Researcher: The target is ORF133, or possibly one domain of it: MKKHEVKDKRRLVKKNGTKVTVINKNDKRITSPSRICCICGEQLSKINYSNGTVLAKEDHIHIQYGSLVYLDMCKNVSNCYKNLKERGELDE

The starting design is an 86-residue minibinder: MSEIDFDSEEVKESFKLLAKQFAKRGSIPIRVRTKNGKIKRVRLTKKKFEEKYRKKYGDDKELDEYEYLLLKLALSIISEEEVLEQ

Where do they meet?

Modeller: The binder's N-terminal loop runs along the target's strand at V20 to V22. Its first helix lies across a largely hydrophobic surface that includes the target's I39, M73, V77, Y81 and L84, and its first strand pairs with the target's backbone at L68 and Y70. All the structures and binding effects discussed here are computed, not measured.

Researcher: What does P to R at position 29 do?

Modeller: Predicted binding is much weaker, and the mutant has no reliable pose. P29, in the binder's first strand, rests against the target's I36 and C38. A charged side chain probably suits that nonpolar spot poorly.

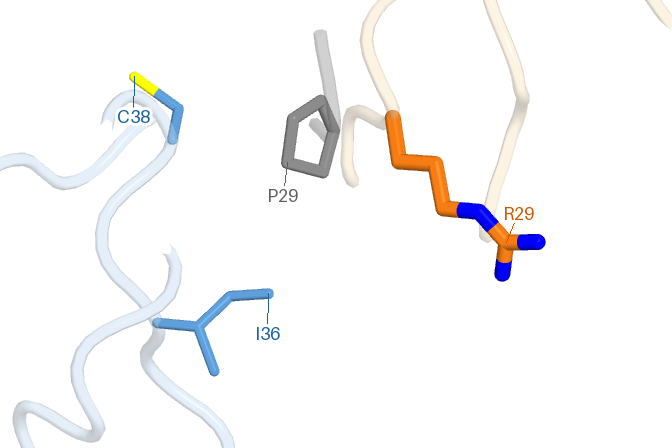
P to R at position 29, overlaid on the starting pose by target I36 and C38, with the old side chain gray, the new one orange and target residues blue. Throughout, dashed lines are the polar contacts of just the one model drawn; the discussion ignores those that don't recur across predictions.

Researcher: And F to E at position 6 with L to R at position 18?

Modeller: This mutant is also predicted to bind far more weakly, with its placement uncertain. The binder's F6, in the N-terminal loop, touches target V20, while L18 in the first helix covers target C38 and I39. Both replacements put charge where a hydrophobic contact was, so either could be responsible.

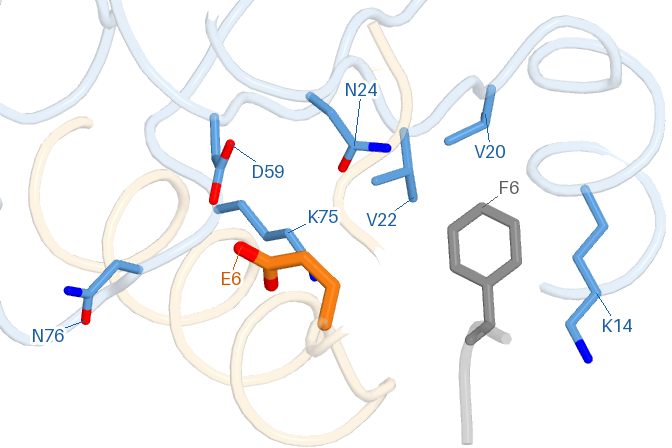
F to E at position 6, overlaid on the starting pose near target K14, V20 and V22.

Researcher: How about I to L at position 4 and E to R at position 80?

Modeller: Predicted binding weakens sharply, leaving no trustworthy pose. The binder's I4 sits against target V20, V22 and I61, and leucine keeps its hydrophobic character. E80, in the third helix, has no lasting target contact. The contacts don't explain so large a loss.

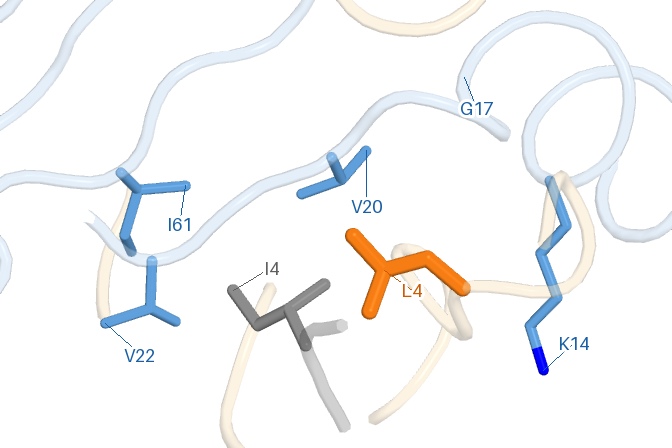
I to L at position 4, overlaid on the starting pose by target V20, V22 and I61.

Researcher: What about K to E at position 24 alone?

Modeller: Much weaker binding is predicted, without a dependable pose. K24, in the binder's first helix, hydrogen-bonds to the backbone of target E89. Glutamate cannot donate that bond, and it may also be repelled by the target's acidic tail.

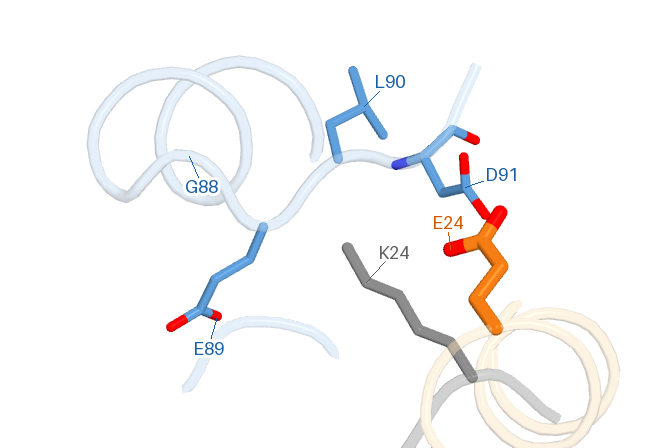
K to E at position 24, overlaid on the starting pose near target E89 and D91.

Researcher: Suppose it is K to M at position 24, with E to F at position 10.

Modeller: Again predicted binding is far weaker and the pose unresolved. The binder's E10, in the first helix, lies against target K75, and phenylalanine removes a complementary charge there. Methionine, like glutamate, lacks lysine's hydrogen-bond donor. That shared loss may matter, though this pair cannot isolate it.

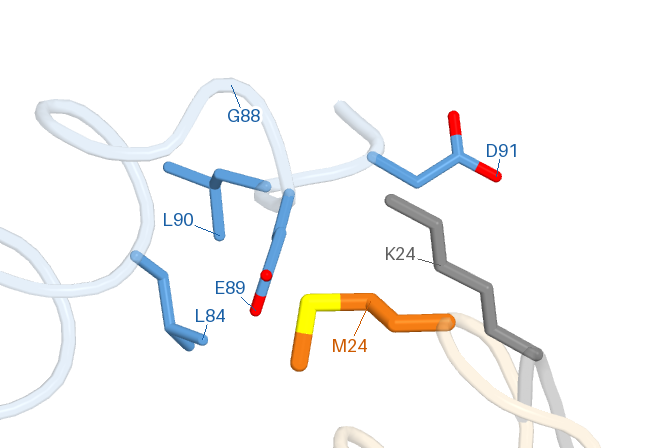
K to M at position 24, overlaid on the starting pose near target L84, E89 and D91.

Researcher: What happens with I to W at position 4 and A to P at position 74?

Modeller: The prediction is much weaker binding, with no clear placement. Tryptophan might crowd the target's V20, V22 and I61. The binder's A74 has no steady contact, but proline could disrupt the third helix around it.

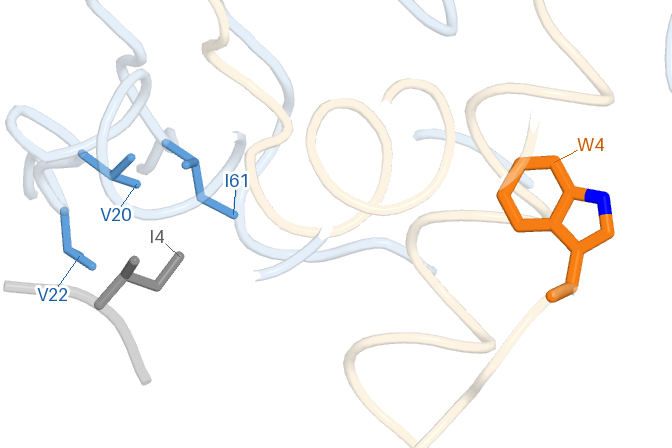
I to W at position 4, overlaid on the starting pose by target V20, V22 and I61.

Researcher: And L to F at position 17 with R to L at position 31?

Modeller: Predicted binding becomes far weaker, and no convincing pose emerges. The binder's L17 nestles among target I39, Y81 and L84, where a ring may fit badly. R31, in the first strand, pairs its backbone with target Y70, hydrogen-bonds to S32 and forms a salt bridge with D72, despite the like charge of R35 nearby. Leucine cannot make those polar side-chain bonds. Either replacement could account for the loss.

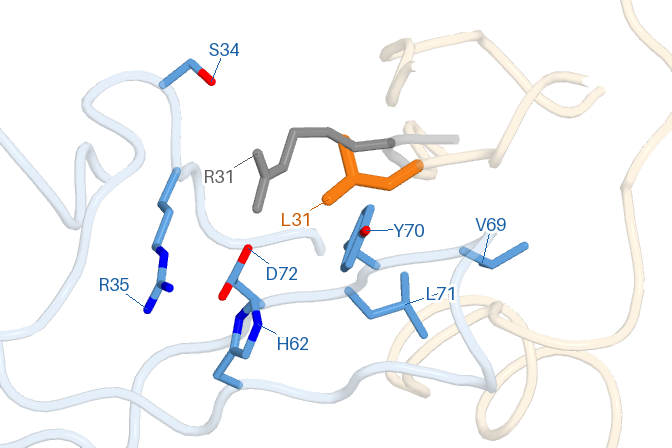
R to L at position 31, overlaid on the starting pose near target R35, Y70 and D72.

Researcher: What does I to A at position 4 do by itself?

Modeller: Predicted binding is about unchanged. Alanine gives up the packing against target V20, V22 and I61. The pose shifts, bringing binder A74 onto target Y65 and taking binder I30 off target L71. The isoleucine side chain seems dispensable, although the starting design remains the current lead.

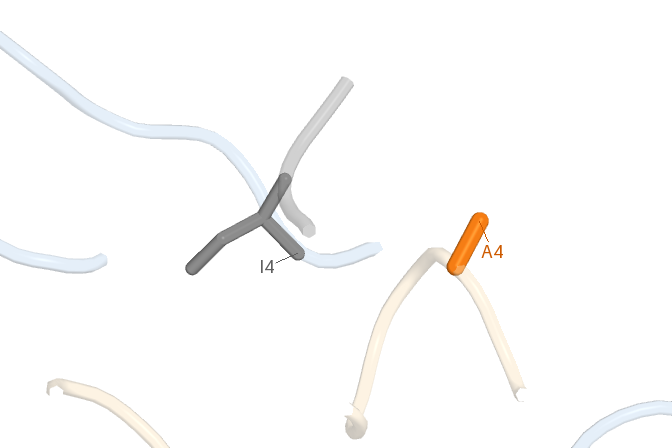
I to A at position 4, with the old binder overlaid on the new pose and no target residue close enough to draw.

Researcher: How does F to I at position 6 fare with L to Y at position 63?

Modeller: Predicted binding is stronger, and this mutant becomes the current lead. The binder's I6 keeps the contact with target V20 and adds K14, while loop position 63 makes no steady contact before or after. In the shifted pose, binder I4 leaves target I61 but gains a backbone hydrogen bond with V20, and binder S14 reaches target M73. The N-terminal loop may sit better along the target strand, but neither replacement can take sole credit.

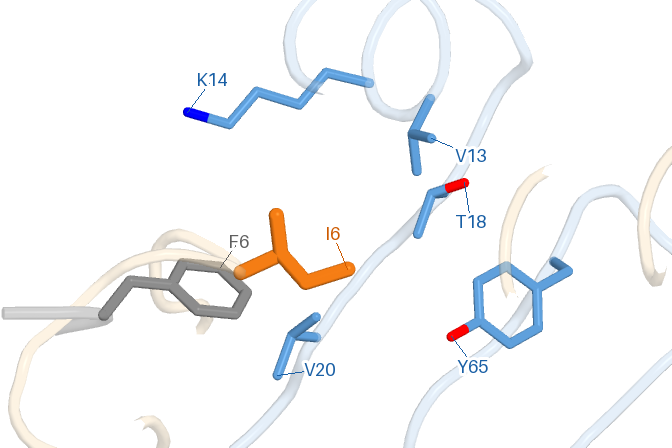
F to I at position 6 near target K14 and V20, with the old binder overlaid on the new pose.

Researcher: On that lead, what about I to M at position 30 and E to L at position 85?

Modeller: Binding is predicted to be much weaker, and the pose is in doubt. The binder's I30 touches target L71, whereas E85, ending the third helix, has no regular contact. Flexible methionine may support the first strand less well than branched isoleucine, though the pair leaves the cause open.

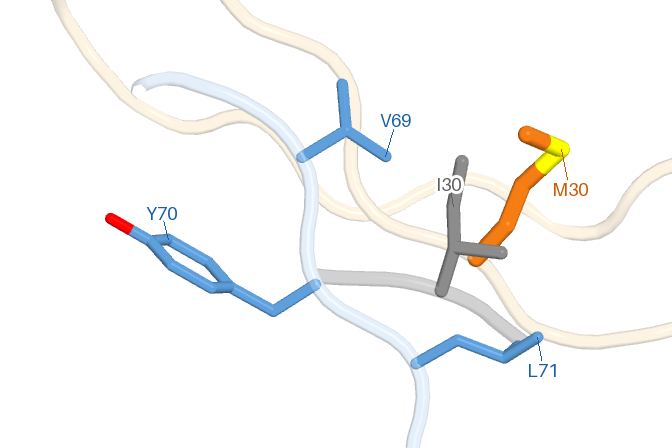
I to M at position 30, overlaid on the lead's pose near target V69, Y70 and L71.

Researcher: And E to R at position 13?

Modeller: There is little change in predicted binding, so the current lead stays. E13, in the binder's first helix, lies on target V77 and hydrogen-bonds to Y81. Arginine only grazes V77 in a shifted pose, suggesting that the bond is not essential.

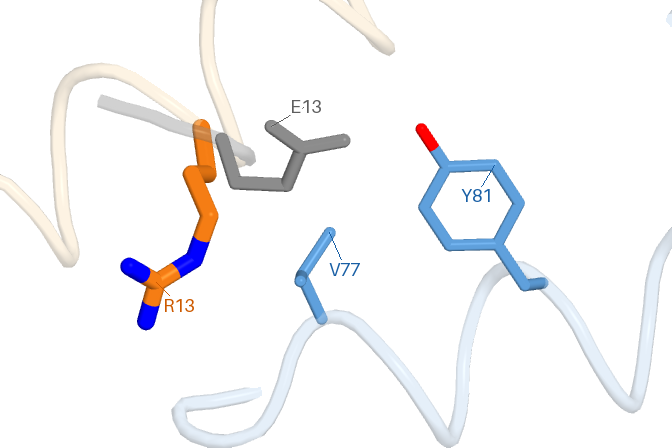
E to R at position 13, beside target V77 and Y81.

Researcher: What comes of L to G at position 17?

Modeller: Far weaker predicted binding, with no settled pose. In the current lead, L17 fills the space among target I39, V77, Y81 and L84. Glycine would empty it and could loosen the helix, so a well-fitting hydrophobic side chain appears important here.

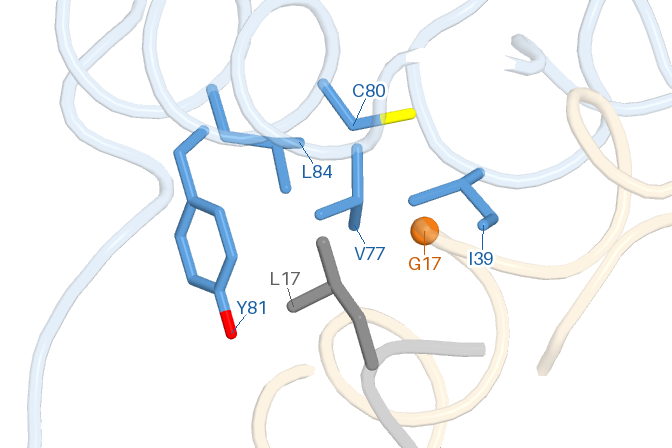
L to G at position 17, overlaid on the lead's pose among target I39, V77, Y81 and L84.

Researcher: How about K to H at position 72?

Modeller: Predicted binding strengthens, making this the current lead. Neither side chain at this third-helix position holds a steady target contact here, so the effect may be indirect. As the pose shifts, binder Y57 meets target L12 and binder D60 forms a salt bridge with target K9, while binder L17 loses target V77.

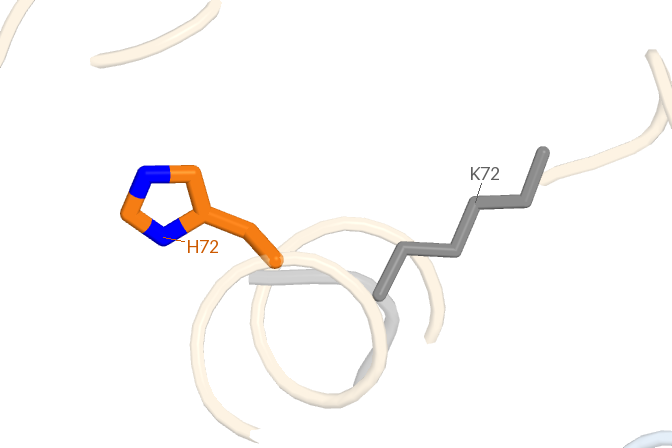
K to H at position 72, with no target residue close enough to draw.

Researcher: And P to F at position 29 with E to P at position 81?

Modeller: Predicted binding stays about level, and the lead is kept. Where the binder's P29 rests on target C38, phenylalanine just brushes C38 and L71. Position 81, in the third helix, has no steady contact either way, and the new contacts from binder Y57 and D60 disappear. Since a ring is tolerated at 29, arginine's problem was probably more charge than size.

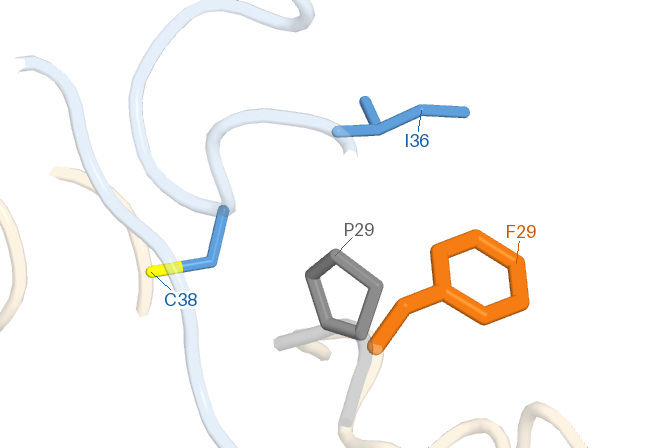
P to F at position 29, near target I36 and C38.

Researcher: What about M to G at position 1 and S to L at position 14?

Modeller: This mutant is predicted to bind more strongly and takes over as the current lead. The binder's M1 packs against target T21, I23 and R29, while glycine only skims that area. In the first helix, S14 touches just target M73, but leucine reaches I39, M73, C74 and V77. Binder L17 also regains target V77, though binder I6 leaves target K14 and V20. Filling that hydrophobic hollow is the likely benefit, but the replacements are not separated.

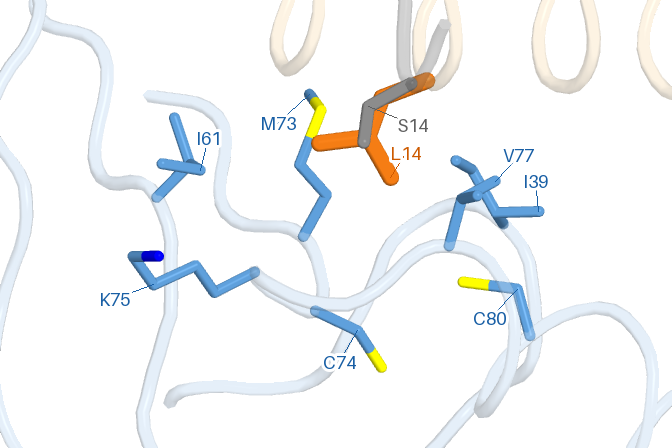
S to L at position 14, among target I39, M73, C74 and V77.

Researcher: What does F to Y at position 15 do?

Modeller: Predicted binding is weaker. The binder's F15, in the first helix, packs against target I63, L71 and M73. Tyrosine gains a hydrogen bond to target Y65 but loses L71, and binder L17 slips off target V77. The new bond apparently does not make up for poorer hydrophobic packing.

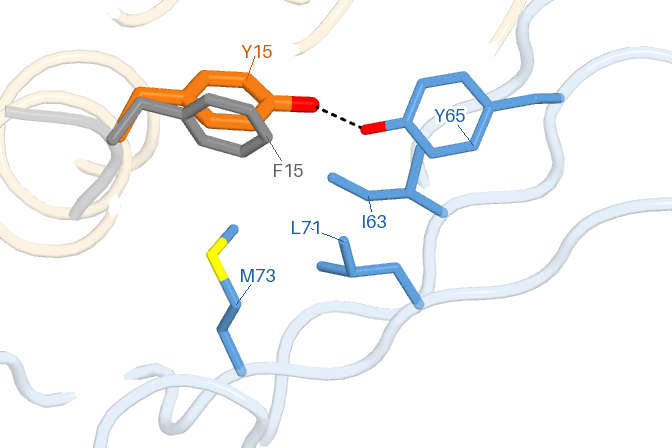
F to Y at position 15, among target I63, Y65, L71 and M73.

Researcher: And I to F at position 4 with S to W at position 79?

Modeller: Much weaker binding is predicted. At binder position 4, phenylalanine still touches target V20 but loses V22 and the backbone bond to V20. Binder S2 loses its backbone bond to V22 too. S79, in the third helix, hydrogen-bonds to the backbone of target Y65 and L68, whereas tryptophan keeps only the packing on V69. Added bulk plausibly disturbs both places.

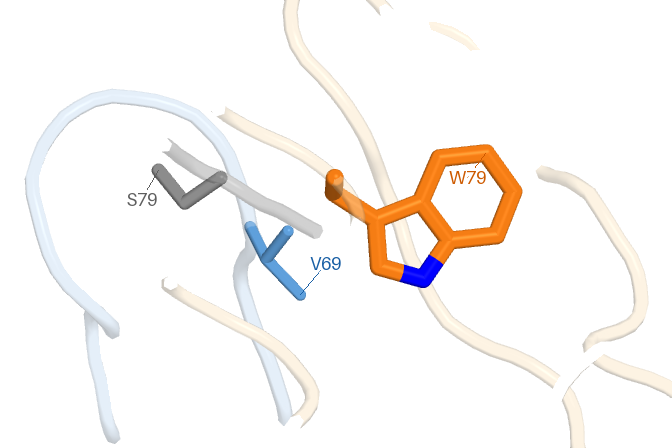
S to W at position 79 by target V69, with the old binder overlaid on the new pose.

Researcher: How about R to G at position 41 and L to H at position 69?

Modeller: Predicted binding weakens, so neither is kept. R41, in the binder's second strand, hydrogen-bonds to the backbone of target S34, a contact glycine loses. L69, in the third helix, packs on target V6 and R10, but histidine retains only V6. Either loss could contribute.

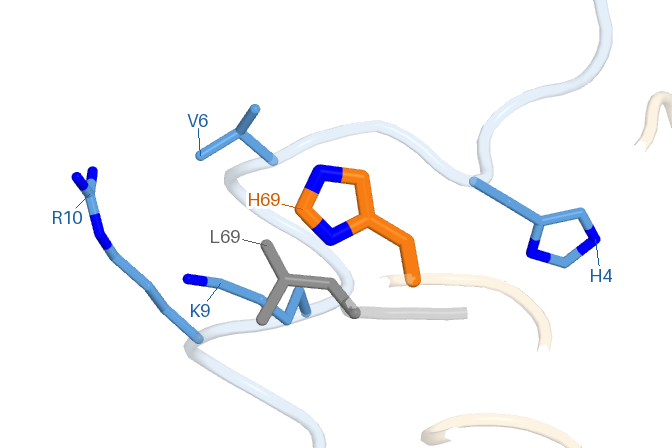
L to H at position 69, near target V6 and R10.

Researcher: Which design is best overall?

Modeller: The current lead, carrying M to G at position 1, F to I at position 6, S to L at position 14, L to Y at position 63 and K to H at position 72. Its predicted binding is much stronger than the starting design's, and its interface is modelled with confidence. Its sequence is: GSEIDIDSEEVKELFKLLAKQFAKRGSIPIRVRTKNGKIKRVRLTKKKFEEKYRKKYGDDKEYDEYEYLLLHLALSIISEEEVLEQ

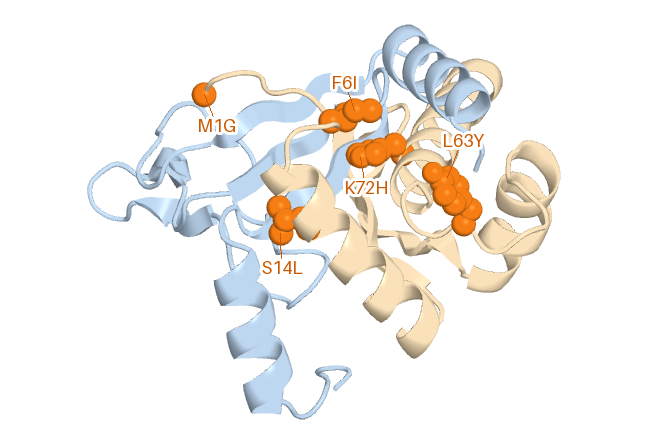
The final complex, with the target pale blue, the binder pale orange and side chains that differ from the start as orange spheres.

Researcher: So what does this target want from a binder?

Modeller: The predictions favor a hydrophobic face on the first helix: leucines at binder positions 14, 17 and 18 and phenylalanine at 15, covering the target's surface around I39, M73, V77 and L84. Around that, they favor keeping polar partners, with binder K24 bonded to the backbone of target E89, R31 to D72 and R41 to the backbone of S34. Backbone pairing holds the binder to target V20, V22, L68 and Y70. In the final model the binder's third helix contributes too, with L69 on target V6 and R10, H72 on V13 and Y65, and small, polar S79 bonded to the backbone of Y65 and L68.

Binder positions 4 and 13 tolerate alanine and arginine respectively. The predictions argue against arginine at 29, glutamate at 24, glycine at 17 and an added hydroxyl at 15. Less certainly, since these come only in pairs, they discourage charge at 6 or 18 and bulky rings at 4 or 79.